The target was a bacterial Fic family protein: MTFPVSEQVTEQVKKLVKVLDKEMDRQEIQNKLGLSHRENFRSNYLKPALNVGFVEMTIPDKPNSSLQKYRLTILGKQLKGKL

Starting antibody Fv, numbered sequentially along each chain (H: heavy, L: light; target residues unprefixed): VH: QVQLVQSGAEVKKPGSSVKVSCKASGGSVINLVVSWVRQAPGQGLEWMGWILLIVGYTNYAQKFQGRVIITADESSNTAYMELNSLKSEDTAVYYCAKGDFYFQQRRGQYSAGGLDIWGQGTMVTVSS VL: DIVLTQTPLSLPVSLGDQASISCRSSQSLYDSGGPDNLHWYLQKPGQSPKLLIYKVSNRASGVPDRFSGSGSGTDFTLKISRVEAEDLGVYFCSQALLFSPYTFGAGTKLELK

Nothing here was measured: all structures and binding effects are computational predictions.

## Mutant 1

H:Y102G/H:G108R changed two CDR-H3 residues: the tyrosine had grazed N51, and the glycine had no steady contact. Predicted affinity was higher, and this became the working design.

H:R108 formed a salt bridge with E56, hydrogen-bonded to the M57 and T58 backbone and packed against P60, despite the like charge of nearby R71. H:Y110 gained a hydrogen bond to T73. The arginine's reach probably helped, though it was not tested alone.

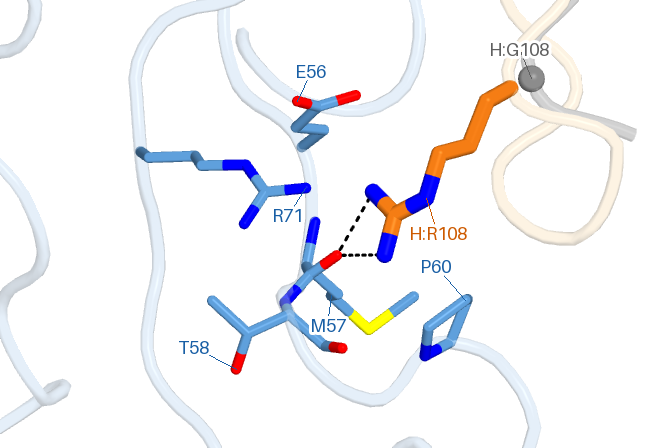
H:G108R beside E56, M57, T58, P60 and R71, with the old side chain gray, the new one orange and target residues blue. In every panel, a dashed line is a polar contact in that particular model; a bond that most other predictions lack is treated as absent in the text.

## Mutant 2

In H:V29Y/H:V55Y/H:Y57S/H:F101Y, H:V29 had made no lasting contact, H:V55 had touched Q78 and L79, H:Y57 Q78, and H:F101 V52 and L75. The mutant was predicted to bind far worse and was dropped.

No reliable pose emerged. The added tyrosines may have crowded a largely nonpolar surface.

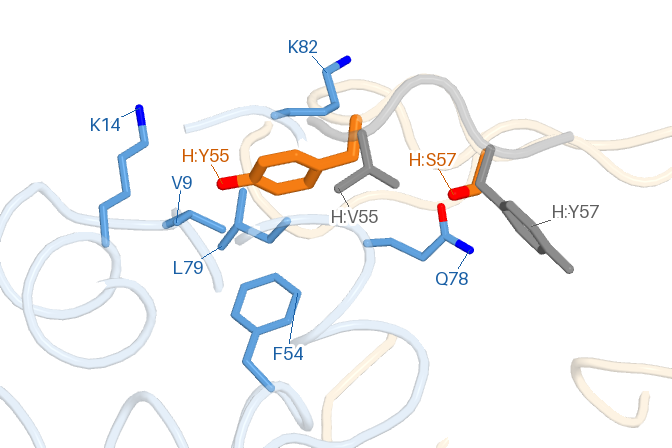
H:V55Y/H:Y57S laid onto the earlier pose, near F54, Q78, L79 and K82.

## Mutant 3

H:G102T/H:R106F replaced a glycine brushing N51 and an arginine that lay against P60 and paired with D61. Predicted affinity was about the same, so the working design stayed.

H:F106 packed against D61, while H:T102 still only brushed N51. The lost salt bridge was apparently dispensable or compensated.

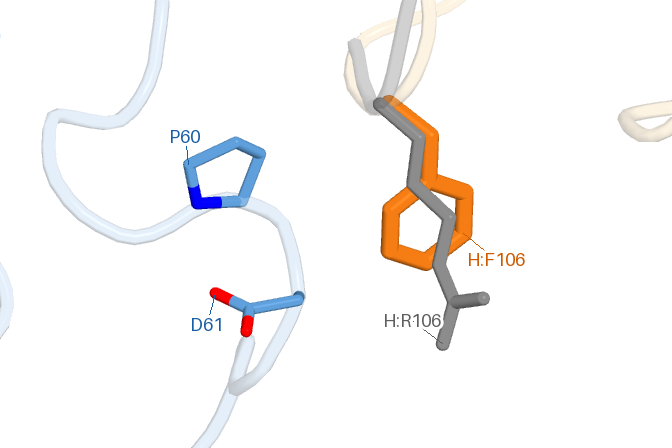
H:R106F with P60 and D61.

## Mutant 4

Next came H:V55L/H:Y57T/H:F103Y/L:P35G. In CDR-H2, H:V55 had met Q78 and L79, and H:Y57 Q78. H:F103 had shared a backbone hydrogen bond with N51 and touched G53, E56 and T73; L:P35 had no steady partner. By the model, this mutant was far more likely to bind, and it became the working design.

H:L55 additionally reached L75, H:Y103 hydrogen-bonded to E56, and H:T57 only skimmed Q78. The pose shifted, bringing H:I30 onto V13 and V52 and H:N31 onto V52, while H:I54 left V9. Fuller hydrophobic packing and the new hydroxyl plausibly both contributed.

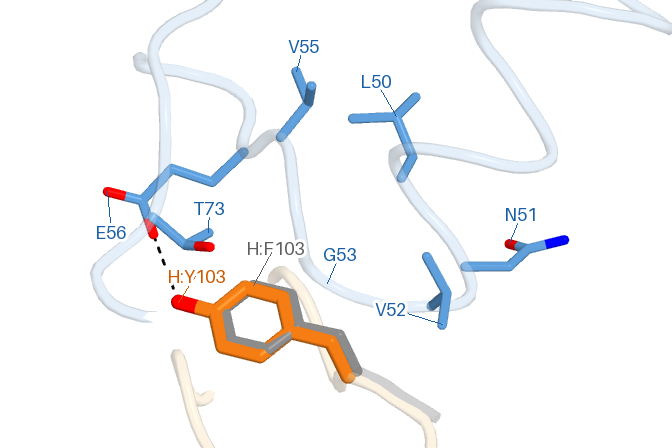
H:F103Y among N51, G53, E56 and T73.

## Mutant 5

H:L55V/H:G102R/H:R108G/L:Y102I altered the leucine on L75, Q78 and L79, the glycine near N51 and V52, the arginine paired with E56, and a tyrosine without steady contacts. Predicted affinity was much lower, and the mutant was discarded.

H:V55 kept only L79, H:G108 lost the arginine's contacts, and the pose shifted CDR-H1 off V13 and V52. New bonds from H:R102 to N51 and H:E74 to K82 apparently could not compensate.

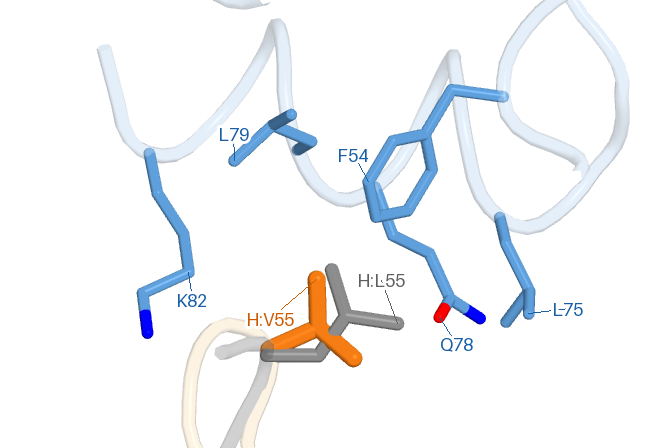
H:L55V near L75, Q78 and L79.

## Mutant 6

Before H:I30L/H:F101N/H:Q105N/H:R108N, H:I30 had packed against T10, V13 and V52, and H:F101 against V52, F54 and L75. H:Q105 had hydrogen-bonded to the L50, V55 and M57 backbone, and H:R108 had held E56. The mutant was predicted to bind much worse and was set aside.

Its placement was uncertain. Asparagine probably offered neither phenylalanine's nonpolar surface nor the reach of glutamine or arginine.

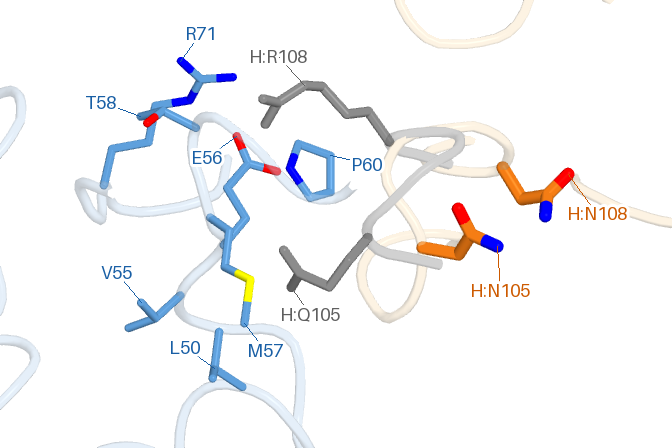
H:Q105N/H:R108N with L50, V55, E56, M57 and T58.

## Mutant 7

H:R108G/L:Y102I retested half of mutant 5, removing the arginine on E56, M57, T58 and P60 and the noncontacting tyrosine. Predicted affinity was far lower, leaving the working design unchanged.

Neither new residue engaged the target, and CDR-H1 again slid off V13 and V52. Losing the arginine was the likelier cause, although the tyrosine could have mattered indirectly.

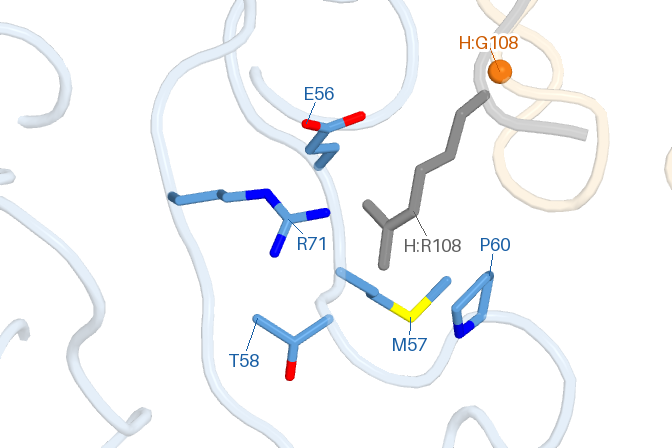
H:R108G beside E56, M57, T58 and P60.

## Mutant 8

H:I30L/H:Y103G/H:Q105V/H:R106D changed the isoleucine on T10, V13 and V52, the tyrosine bonded to N51 and E56, the backbone-binding glutamine, and the arginine on P60. The model rated it far less likely to bind, and it was not kept.

The complex could not be placed reliably. Glycine and valine lack hydrogen-bonding side chains, and aspartate may have repelled D61.

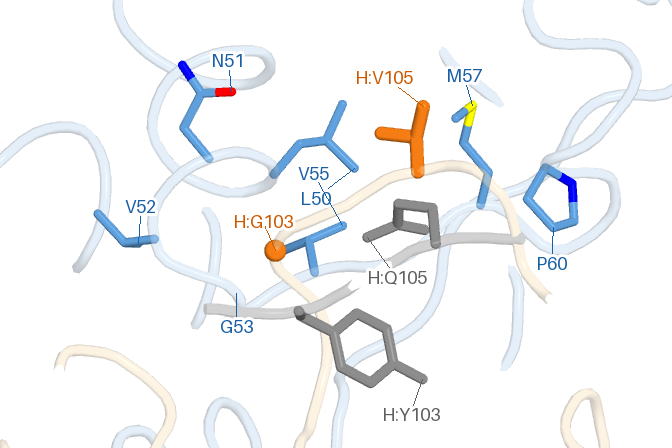
H:Y103G/H:Q105V near L50, N51, G53, V55 and M57.

## Mutant 9

In H:I30V/H:I54K/H:Y103M/H:Q105Y, H:I54 had rested against K14, F54 and L79; the others had held the contacts just described. This mutant was predicted to bind far worse and was dropped.

No dependable pose was found. Lysine may have repelled K14, and tyrosine may have been too bulky for the glutamine's site.

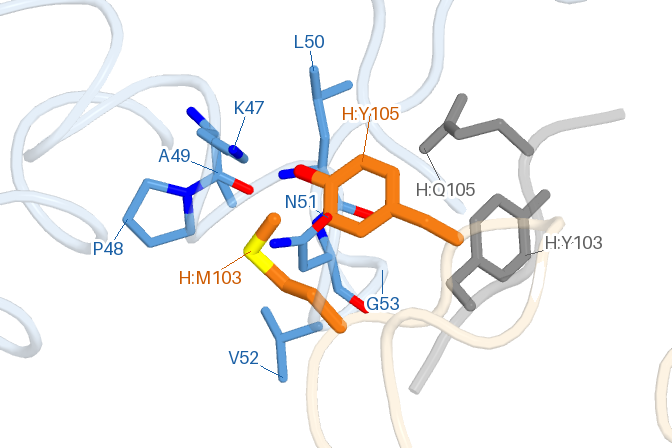
H:Q105Y/H:Y103M laid onto the earlier pose, near L50, N51, V52 and G53.

## Mutant 10

H:L32M/H:L52I/H:R107Y/L:S32P changed CDR residues that all lacked steady target contacts. Predicted affinity was higher, making this the working design.

H:I52 just grazed L75, H:I30 gained V5, and H:R106 left P60. These small differences did not clearly explain the gain; altered loop shape was one possibility.

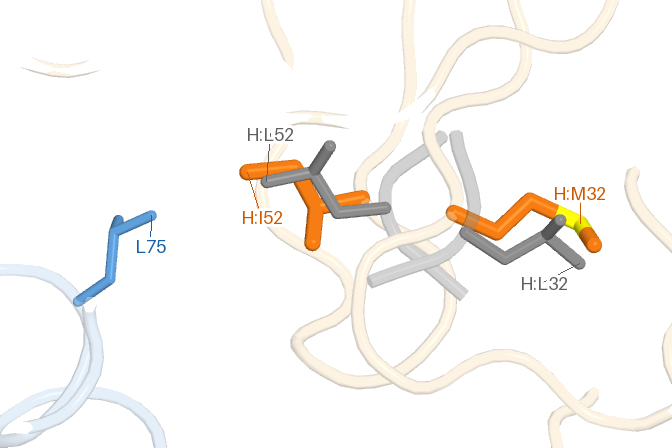
H:L52I/H:L32M with L75.

## Mutant 11

H:Q105N/L:F99V shortened the glutamine bonded to the L50, V55 and M57 backbone and the CDR-L3 phenylalanine on L75. By the model, binding was much less likely, so neither mutation was retained.

The pose was unresolved. Asparagine keeps the amide but is one methylene shorter, perhaps too short here; lost L75 packing may also have counted.

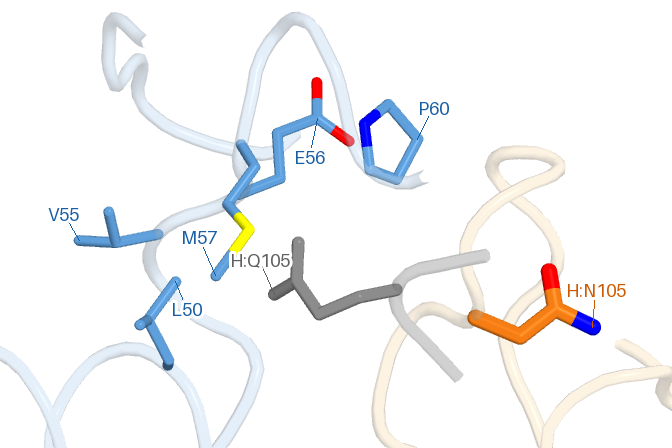
H:Q105N with L50, V55, E56 and M57.

## Mutant 12

For H:S28F/H:I30N/H:I52L/H:R108I, H:S28 had skimmed V5 and E7, and H:I52 L75. H:I30 had nestled among V5, T10, V13, V52 and F54, and H:R108 had paired with E56. Predicted affinity was far lower, and the working design stood.

In a shifted pose, H:N30 bonded to the V9 backbone, H:I108 only brushed E56 and P60, and H:E74 lost a salt bridge with K14. New polar contacts around S6 and E7 seemingly could not replace the hydrophobic and charged anchors.

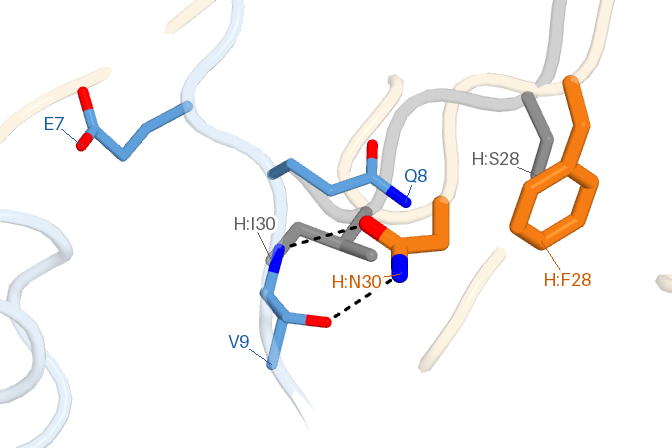
H:I30N/H:S28F near E7, Q8 and V9, with the old binder laid onto the new pose.

## Mutant 13

H:I30V/H:R108D trimmed the isoleucine in that hydrophobic cluster and reversed the charge facing E56. It was predicted to bind much worse and was discarded.

H:V30 touched T10, K14 and F54 but lost V5, V13 and V52. H:D108 made no steady contact, and H:Q105 lost its bonds to L50 and V55. Repulsion from E56 may have unsettled the loop.

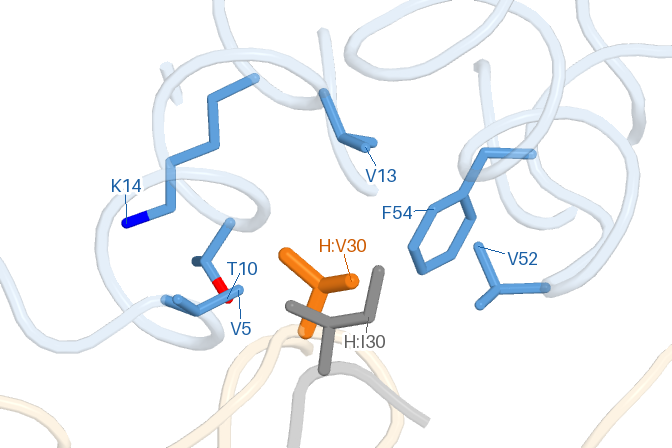
H:I30V among V5, T10, V13, K14, V52 and F54.

## Mutant 14

H:S28I/H:L55D/H:G102I/H:Q105N replaced the lightly touching serine and glycine, the leucine on L75, Q78 and L79, and the backbone-binding glutamine. The mutant was far less likely to bind, by the model, and was not carried forward.

As with every H:Q105 replacement so far, no trustworthy pose resulted. Placing aspartate against the target's leucines probably added a penalty.

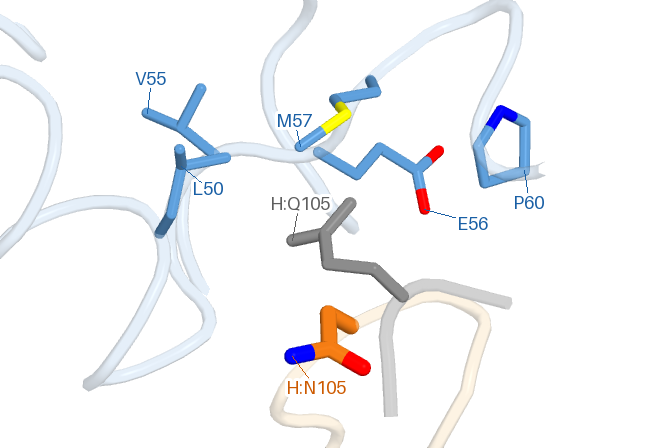
H:Q105N beside L50, V55, M57 and P60.

## Mutant 15

Ahead of H:I30R/H:I54M/H:G102I/H:Y110F, H:I30 had filled its hydrophobic cluster, H:I54 had touched K14 and L79, and H:G102 had grazed N51 and V52. H:Y110 had hydrogen-bonded to T73 and the G53 backbone. Predicted affinity was much lower, and the mutant was dropped.

H:R30 found no steady partner, while H:M54 packed against T10, K14 and F54. H:F110 rested on G53 and L75 but, lacking the hydroxyl, lost the hydrogen bonds. The vacated cluster and missing hydroxyl probably both hurt.

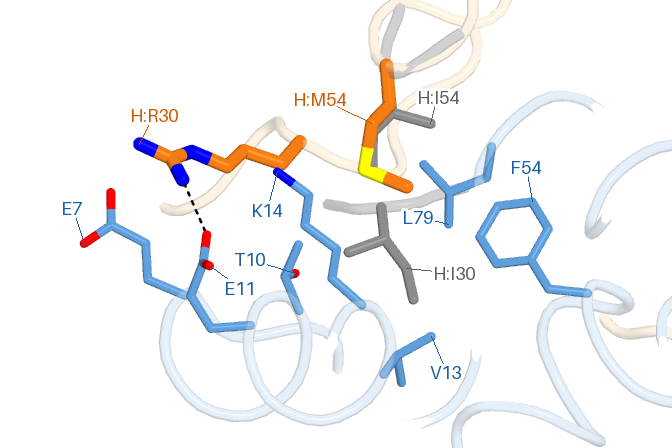
H:I54M/H:I30R near T10, V13, K14, F54 and L79.

## What the predictions favored

Mutant 10, which also carried the mutations of mutants 1 and 4, was best overall and was predicted to bind far better than the start: VH: QVQLVQSGAEVKKPGSSVKVSCKASGGSVINMVVSWVRQAPGQGLEWMGWIILILGTTNYAQKFQGRVIITADESSNTAYMELNSLKSEDTAVYYCAKGDFGYQQRYRQYSAGGLDIWGQGTMVTVSS VL: DIVLTQTPLSLPVSLGDQASISCRSSQSLYDPGGGDNLHWYLQKPGQSPKLLIYKVSNRASGVPDRFSGSGSGTDFTLKISRVEAEDLGVYFCSQALLFSPYTFGAGTKLELK

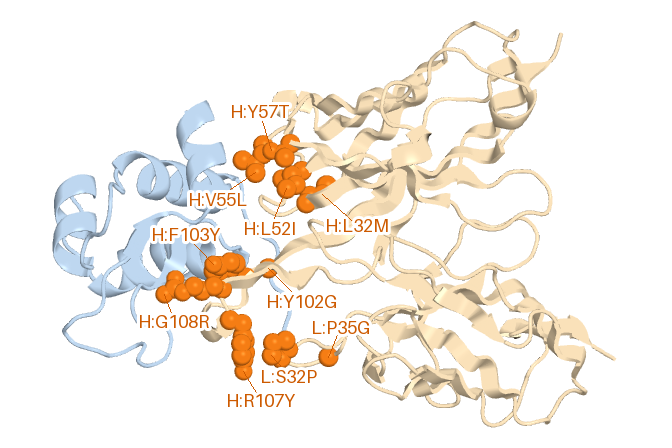
The final complex, with the target pale blue, the binder pale orange and side chains differing from the start as orange spheres.

Mutations always came in groups, so individual preferences remained inferences. The predictions favored nonpolar side chains on the target's hydrophobic surface: H:I30 against V5, V13, V52 and F54, H:F101 against V52, F54 and L75, and H:I54, H:L55 and L:F99 around L75 and L79.

In CDR-H3, they favored polar groups with enough reach: H:Q105 for the L50, V55 and M57 backbone, H:R108 for E56 and the neighboring backbone, H:Y103 for E56, and H:Y110 for G53 and T73. H:R106 appeared more tolerant, at least of phenylalanine.

The predictions argued against replacing H:I30 or H:Q105, even conservatively, against removing or reversing the charge at H:R108, and against putting charges into the hydrophobic contacts.